User: A loop tryptophan stands out in this site on a DNA breaking-rejoining protein from Pseudooceanicola nanhaiensis. How does the nanobody meet it?

Target: MPKPLRHILAPLCLAAAIATPAAAHQPGDLRIELDPVAGTATIESSLTGHATADYHFGGRSGQTMSADVAVIAGEGPVFFDVLPPGSDYEAMFVGRTQGRAGRMSLAESGDYTLRLYLWGDAREGGRTVGYRLRVALD

Starting nanobody, numbered sequentially along the chain: EVQLQESGGGLVQAGGSLRLSCAASGSTSGIYLEGWYRQAPGKQREVVAVIDYRGNTAYVDSVKGRFTISRDNAKNTVYLQMNSLKPEDTAVYYCNVELNRPGGKDEWGKGTLVTVSS

In silico complex, binder last:
């Protein structure tokens, strides 16, 4: 007698119980893979509330880096900062004062960090915002 | 731990000026971003002006050319000079400091009321 084997449908309702720590972020977990011919990458993802996302890329002294971030779902704003190699928080580009697009020369070689975050009601109200980050190294 | 005290709010006629002050005390090393925010009755709190630890500033469009944010590091005080005030500027004004990085610990002041009469 074949058993109805579809008792799997009930567990999906409980998967959301893990979400919503107040300060969830994972610096150092993500690496940008630039297209080796174009020198570009596009990343689409999301952020919720006070979470941040760190994107790492290798840069060489003398390169020019550009990046921009746009909202593609929900209501922002979303910003990024650019941290030079070895920095935990001091940035060479601060999105909230310098805008959502930037172009800058890299003074040193090493691992740089693009740190993405929400601001205003999106951050304080716990909204989920979808974004598109574009990065280019020349 | 940082504590913030705003001052300088009050009643002013349209076209007038006020200067708000936000004095920070406690452990003020590591301040990354400082700013002024406002909340009018029935509205969400909005950014007015920010200054980062490098000294770059940004303003909401409705106050550009009228408001100036500045910082006196010796006094651990951030100012908001508000000129050419309009009735639409009426709100409770809050200062905020953010420590170390985006998404880091925020400290808020209790707010100071600004009322601009027509």
């Amino acid at each position: 007698m074949p058993k109805p084997l579809r008792h799997i449908l009930a567990p999906l309702c409980l998967a959301a119980a893990i979400a919503t720590p107040a300060a969830a972020h994972q610096p150092g977990d993500l690496r940008i893979e630039l297209d080796p011919v174009a020198g570009t990458a596009t990343i689409e993802s999301s952020l919720t509330g006070h979470a941040t996302a760190d994107y790492h890329f290798g840069g060489r002294s003398g390169q020019t880096m550009s990046a921009d971030v746009a909202v593609i779902a929900g209501e922002g704003p979303v910003f990024f900062d650019v941290l030079p190699p070895g920095s935990d928080y001091e940035a060479m580009f601060v999105g909230r004062t310098q805008g959502r697009a930037g172009r800058m020369s890299l003074a040193e070689s090493g691992d740089y960090t693009l740190r993405l975050y929400l601001w205003g009601d999106a951050r304080e109200g716990g909204r989920t915002v979808g974004y598109r980050l574009r990065v280019a190294l020349d | 731990e940082v504590q913030l005290q705003e001052s300088g709010g009050g009643l002013v006629q349209a076209g007038g000026s006020l200067r708000l002050s936000c004095a920070a005390s406690g452990s003020t090393s590591g301040i990354y971003l400082e700013g002024w925010y406002r909340q009018a009755p029935g509205k969400q709190r909005e950014v007015v002006a920010v200054i980062d630890y490098r000294g770059n500033t940004a303003y909401v469009d409705s106050v550009k050319g009228r408001f100036t944010i500045s910082r006196d590091n010796a006094k651990n005080t951030v100012y908001l000079q508000m000129n050419s005030l309009k009735p639409e500027d009426t709100a409770v004004y809050y200062c905020n400091v953010e420590l170390n990085r985006p998404g880091g610990k925020d400290e808020w002041g209790k707010g100071t009321l600004v009322t601009v009469s027509s």

Expert: That tryptophan, target W119, lies against binder L33 in CDR1 and framework Y37. The binder's CDR2 covers target E90 through M92, V94 and T97, while acidic CDR3 residues pair with target R96 and R123. All structures and binding effects here come from computation rather than measurement.

User: In CDR2, binder D52 rests on target V94 and T97 and hydrogen-bonds to T97, which binder T57 grazes. What about D52Y with T57L?

Expert: The mutant scores far below the starting design, which remains the parent. No reliable pose emerges, but tyrosine may be too bulky to replace a short hydrogen-bond acceptor.

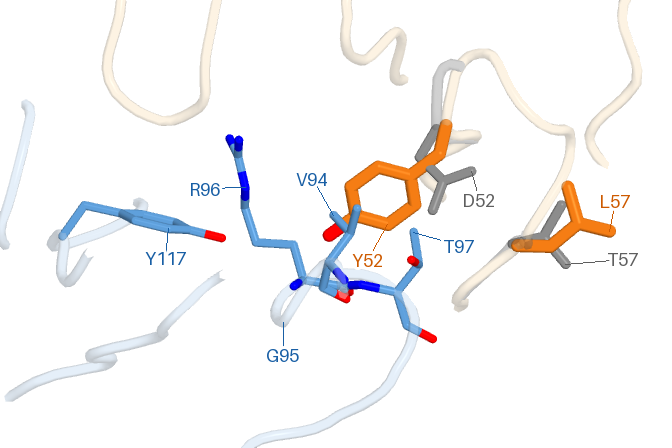
Binder D52Y and T57L are overlaid on the earlier pose near target V94 and T97, with old side chains gray, new ones orange and target residues blue. Each close-up shows one of several predicted models, with close polar atoms joined by dashes; only those that persist from model to model count as bonds in the text.

User: In CDR3, binder E98 forms salt bridges with target R96 and R123, and binder D106 pairs with R123 near target E124. What do E98Q and D106E do?

Expert: They are predicted to weaken binding greatly. The geometry is uncertain, though removing the charge that balances those arginines is a plausible cause.

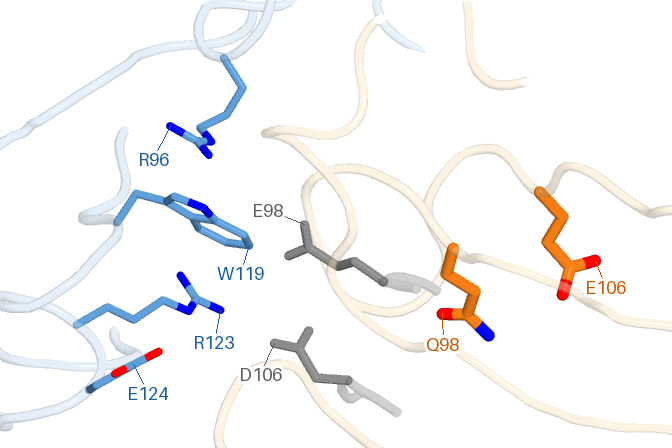
Binder E98Q and D106E appear with target R96, R123 and E124.

User: Binder Y32 in CDR1 hydrogen-bonds to target D81 and leans on Y89, while CDR3's P102 meets target Y117. How about Y32W with P102F?

Expert: The pair is predicted to be highly damaging. The binder cannot be placed reliably, perhaps because the larger rings fit poorly or the tyrosine hydroxyl is missed.

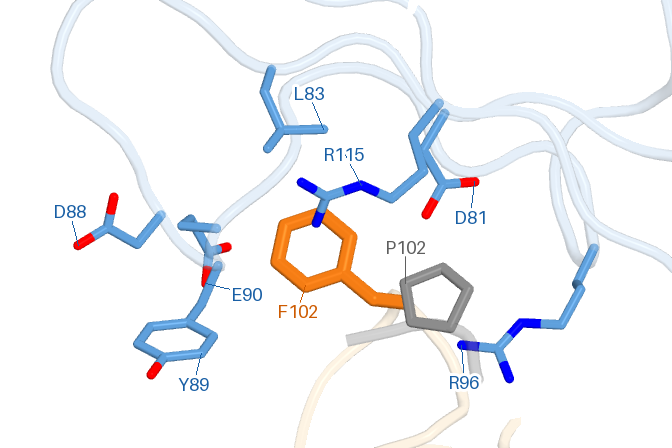
Binder P102F is shown with target D81, Y89 and R115.

User: Binder L33 lies against target R96 and W119, and CDR3's N100 brushes target Y89. And L33R with N100K?

Expert: This mutant scores far below the parent, without a trustworthy pose. An arginine at binder position 33 would probably be repelled by target R96.

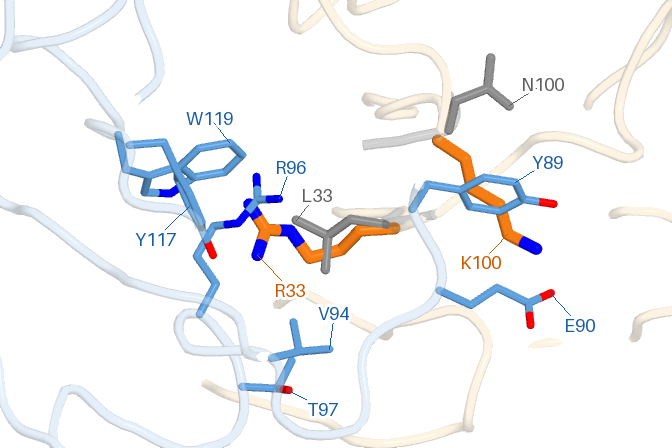
Binder L33R and N100K are overlaid on the earlier pose near target Y89, R96 and W119.

User: Back at the binder acids facing target R96 and R123, what about E98D with D106S?

Expert: These swaps are predicted to diminish binding. The contacts are unresolved, but aspartate may fall short of the arginines, and serine cannot form a salt bridge.

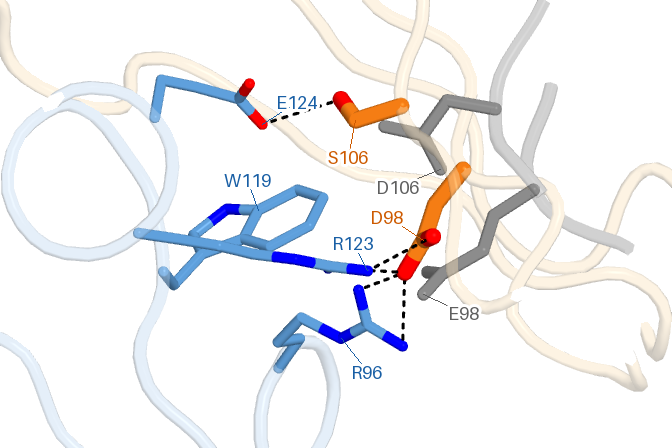
Binder E98D and D106S appear with target R96, R123 and E124.

User: CDR2's Y53 touches target E90 and hydrogen-bonds to the target's A91 backbone. What if Y53N accompanies D52L, facing target V94 and T97?

Expert: The combination is predicted to be strongly deleterious, and no dependable pose results. Leucine lacks the aspartate's hydrogen-bonding group and asparagine lacks the ring, so either could be responsible.

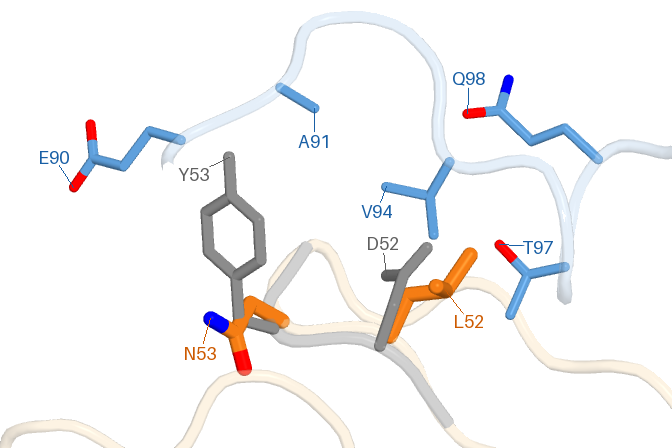
Binder D52L and Y53N are overlaid on the earlier pose near target E90, A91 and T97.

User: Suppose binder Y53, on target E90 and A91, and binder D106, paired with target R123, take the swaps Y53F and D106E?

Expert: That is predicted to boost binding greatly, and the mutant becomes the parent. Binder F53 loses the hydrogen bond but nestles against target E90 and A91. Binder E106 loses the salt bridge and stays near target E124, while binder R101 approaches the similarly charged target R115. These contacts hardly explain the gain, though the target loop may prefer a ring with no hydroxyl to bury.

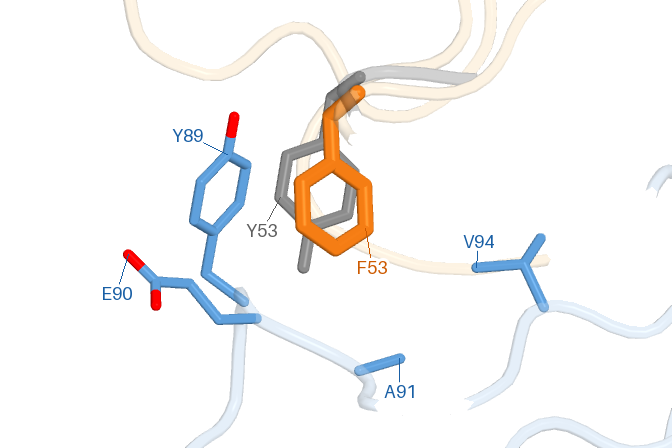
Binder Y53F is shown with target Y89, E90 and A91.

User: With binder F53 on that loop and D52 still at target T97, what follows from D52P and F53Y?

Expert: The result scores far below the parent. Its placement is uncertain, but proline removes the hydrogen-bonding side chain and may distort CDR2, and the restored hydroxyl could also cost something.

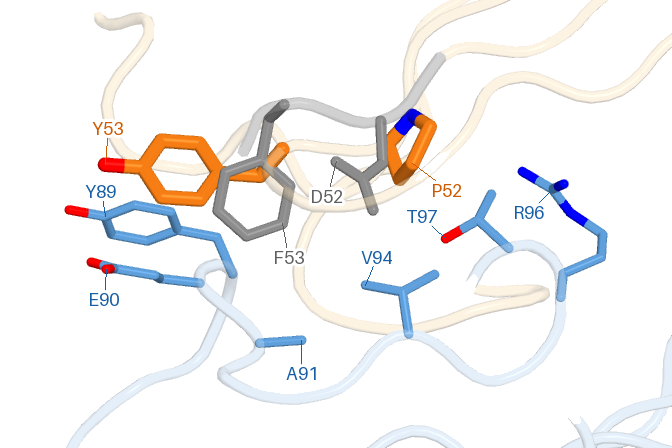
Binder D52P and F53Y appear with target E90, A91, V94 and T97.

User: CDR1's G30 has no stable contact, and CDR2's R54 lies on target M92. What about G30R with R54K?

Expert: They are predicted to be beneficial, and both are carried forward. Binder R30 forms a salt bridge with target D88 and rests on Y89. Binder K54 hydrogen-bonds to target Q98 and the M92 backbone, although binder N56 loses its packing against Q98. Either swap's new polar contacts could account for the gain.

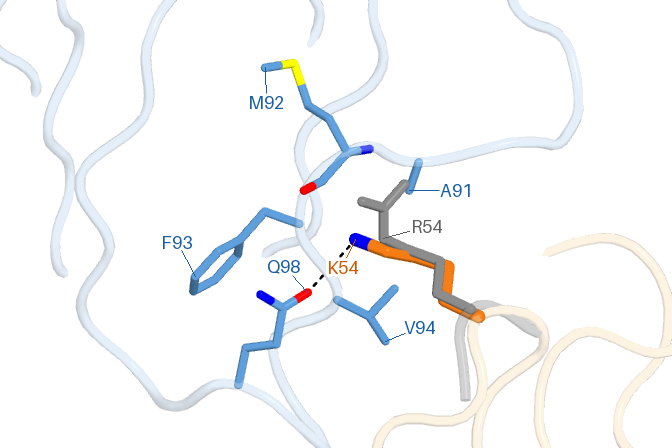
Binder R54K is shown with target M92 and Q98.

User: Binder Y32 holds target D81 and Y89, while CDR2's N56 only skims target T97 and Q98. How do Y32L and N56S fare?

Expert: They are predicted to diminish binding sharply, leaving no credible pose. Leucine cannot hydrogen-bond to target D81, which may be the larger loss.

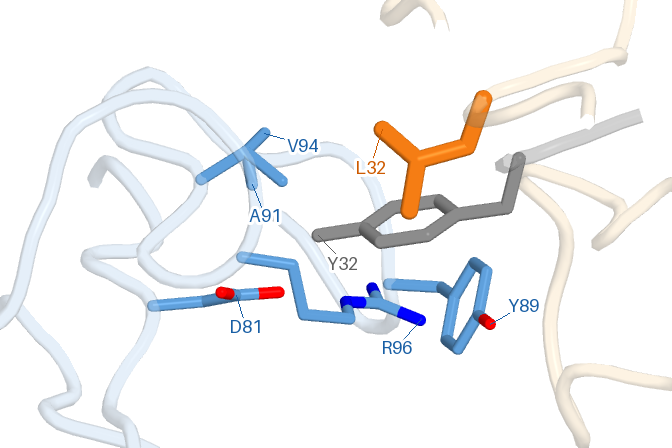
Binder Y32L appears with target D81 and Y89.

User: Binder R30 engages target D88 and Y89, and binder F53 spans target Y89 to A91. What about reverting them, R30G and F53Y?

Expert: The reversal is predicted to be very damaging. Binder Y53 regains its hydrogen bond to target A91, but binder G30 makes no lasting contact, and binder I31 loses a backbone hydrogen bond to target Y89. A broad hold on this loop seems worth more than the recovered bond.

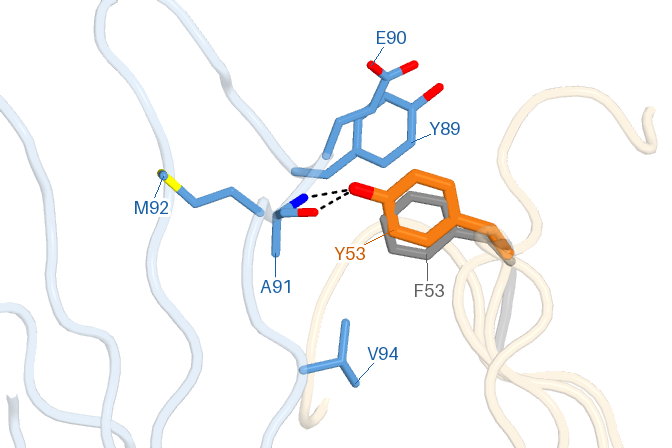
Binder F53Y is shown with target Y89, E90 and A91.

User: Binder T57 hardly reaches target T97, and binder P102 sits on target Y117. What do T57Y and P102M bring?

Expert: The mutant scores below the parent. Binder Y57 remains peripheral, M102 touches target R115 and Y117, and binder N56 and R101 gain packing. However, binder R30 loses its salt bridge, and I31 and Y32 lose contacts with target Y89. The CDR1 losses probably outweigh the gains.

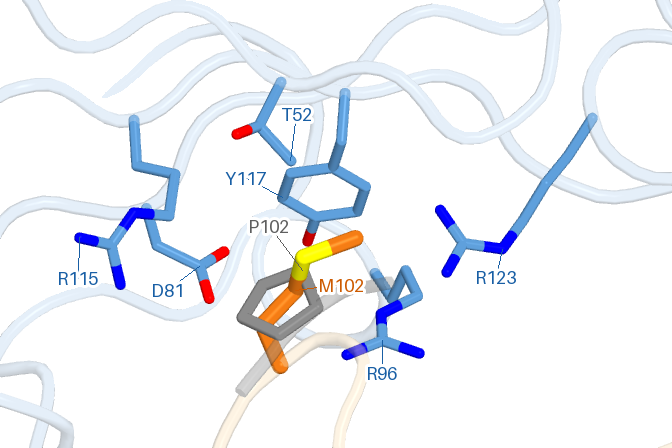
Binder P102M appears with target R115 and Y117.

User: What about Y32S with K54W, given binder Y32's hydrogen bond to target D81 and binder K54's to target M92 and Q98?

Expert: Together they are predicted to weaken binding severely. No pose is convincing, but serine is probably too short to reach target D81, and tryptophan cannot mimic lysine's flexible amine.

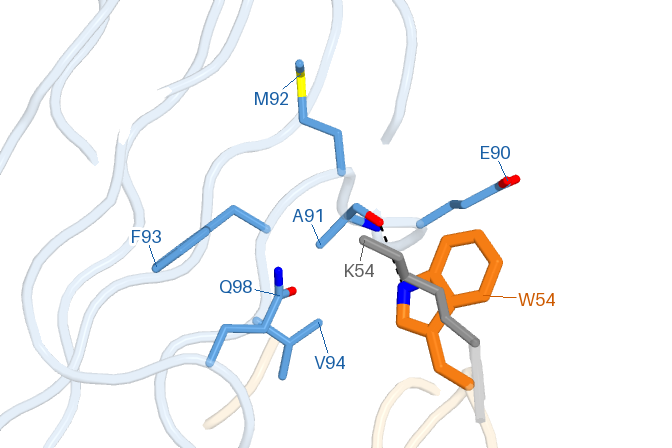
Binder K54W is shown with target M92, V94 and Q98.

User: And K54S at that same hydrogen-bonding lysine, with G103W in CDR3, where glycine just brushes target R123?

Expert: This pair is predicted to be deleterious. Binder W103 lies against target R96, Y117, W119 and R123, but binder S54 finds no steady partner and the pose shifts. Although binder Y32 gains target A91, the binder loses R30's salt bridge, I31's backbone bond and Y37's packing on target W119. The large ring may win its contacts by displacing others.

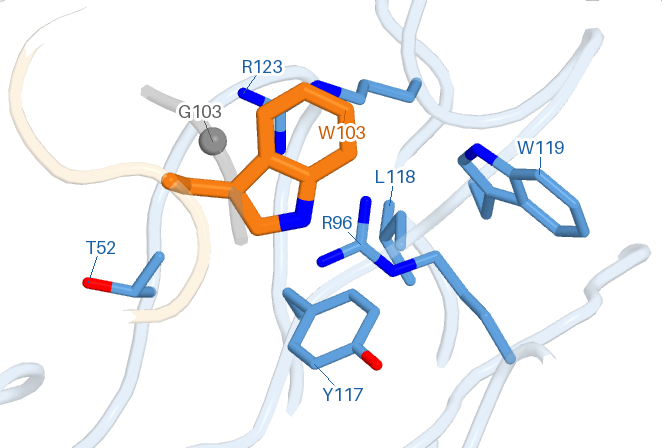
Binder G103W appears with target R96, Y117, W119 and R123.

User: CDR2's V50 touches target W119, while CDR3's L99 has no consistent target contact. What happens with V50P and L99F?

Expert: They are predicted to strengthen binding, making this mutant the parent. Binder P50 meets target T97 as well as W119, F99 still lacks a steady contact, and binder R101 gains a hydrogen bond to target T52. Proline may fit more snugly, or phenylalanine may help position CDR3; their effects are not separated.

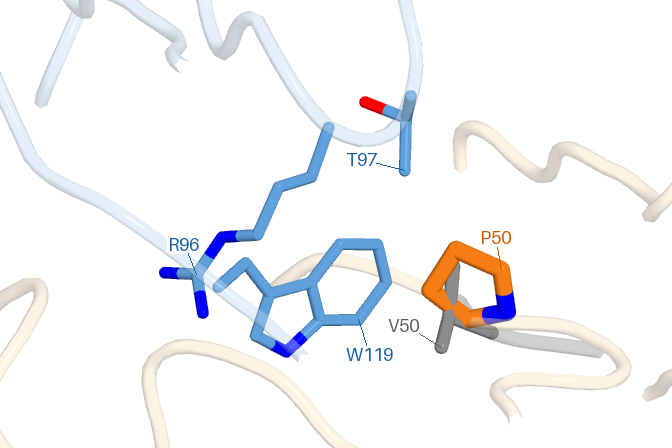
Binder V50P is shown with target T97 and W119.

User: Binder R30 pairs with target D88, and binder D52 bonds to target T97. How about R30W with D52I?

Expert: That mutant scores far below the parent and has no reliable placement. Both swaps trade charged groups for hydrophobic bulk, probably sacrificing those polar interactions.

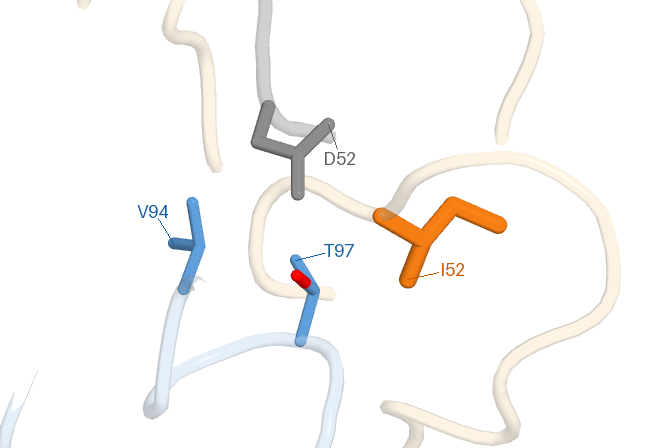
Binder D52I is overlaid on the earlier pose near target V94 and T97.

User: Binder R101 bonds to target T52 and touches R115, while binder P102 lies on target R115 and Y117. What of R101T with P102M?

Expert: These swaps are predicted to be severely deleterious. Binder T101 only grazes target Y89, and binder M102 moves to target P27. Binder N100 picks up target Y89, but binder R30 and I31 lose their hold on that loop. CDR1 suffers in both mutants containing P102M, hinting that proline's rigidity helps orient the binder.

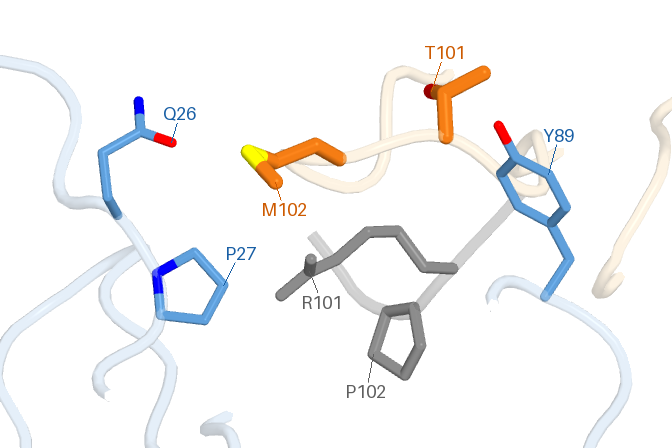
Binder R101T and P102M appear near target P27 and Y89, with the old binder overlaid on the new pose.

User: What about Y32E, where the binder's ring meets target D81 and Y89, with T57Y at the fringe of target T97?

Expert: The pair is predicted to diminish binding greatly. The pose is unsettled, but glutamate would likely be repelled by target D81 and give up the aromatic packing.

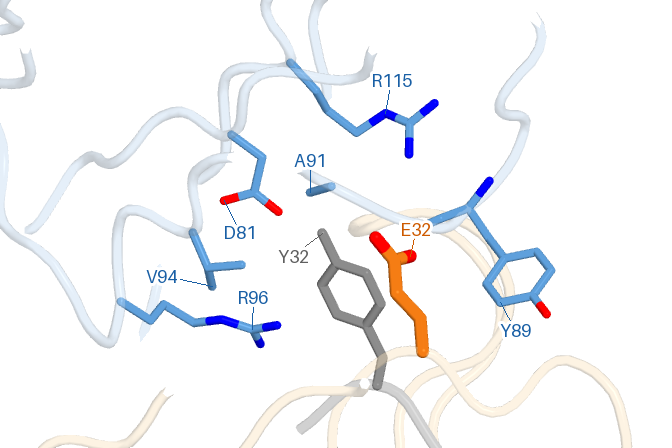
Binder Y32E is shown with target D81 and Y89.

User: Which design comes out best overall?

Expert: The one carrying G30R, V50P, Y53F, R54K, L99F and D106E. It scores far above the start and has a confidently predicted interface, in which binder E106 does form a salt bridge with target R123.

Final sequence: EVQLQESGGGLVQAGGSLRLSCAASGSTSRIYLEGWYRQAPGKQREVVAPIDFKGNTAYVDSVKGRFTISRDNAKNTVYLQMNSLKPEDTAVYYCNVEFNRPGGKEEWGKGTLVTVSS

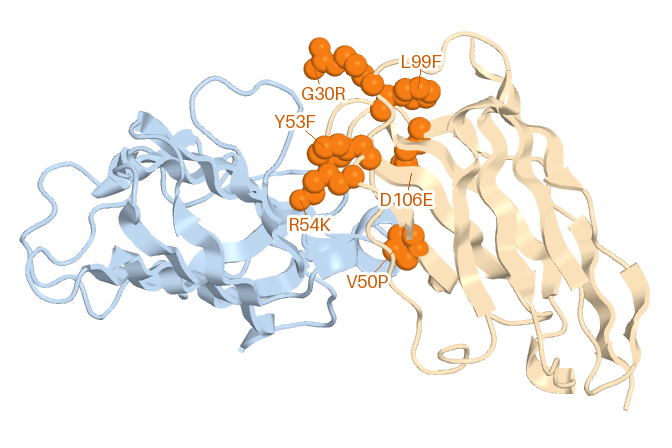
The whole final complex shows the target in pale blue, the binder in pale orange and side chains that differ from the start as orange spheres.

User: So what does this target want from a binder?

Expert: The predictions favor hydrophobic cover for target W119, supplied by binder L33, Y37, V47 and P50, and acids at binder 98 and 106 facing the target's R96 and R123 patch. Along the target loop from D88 to A91, they favor a positive side chain at binder 30 and a plain aromatic ring at 53. Hydrogen bonds come from a tyrosine at binder 32 for target D81, a short acid at binder 52 for target T97, and a lysine at binder 54 for target M92 and Q98. Proline at binder 102 suits target Y117.

Since the swaps come in pairs, these individual preferences are inferences. The predictions disfavor replacing binder Y32, D52 or E98, placing positive charge beside target R96, and adding bulk that gains local contacts while loosening CDR1's hold on target D88 and Y89.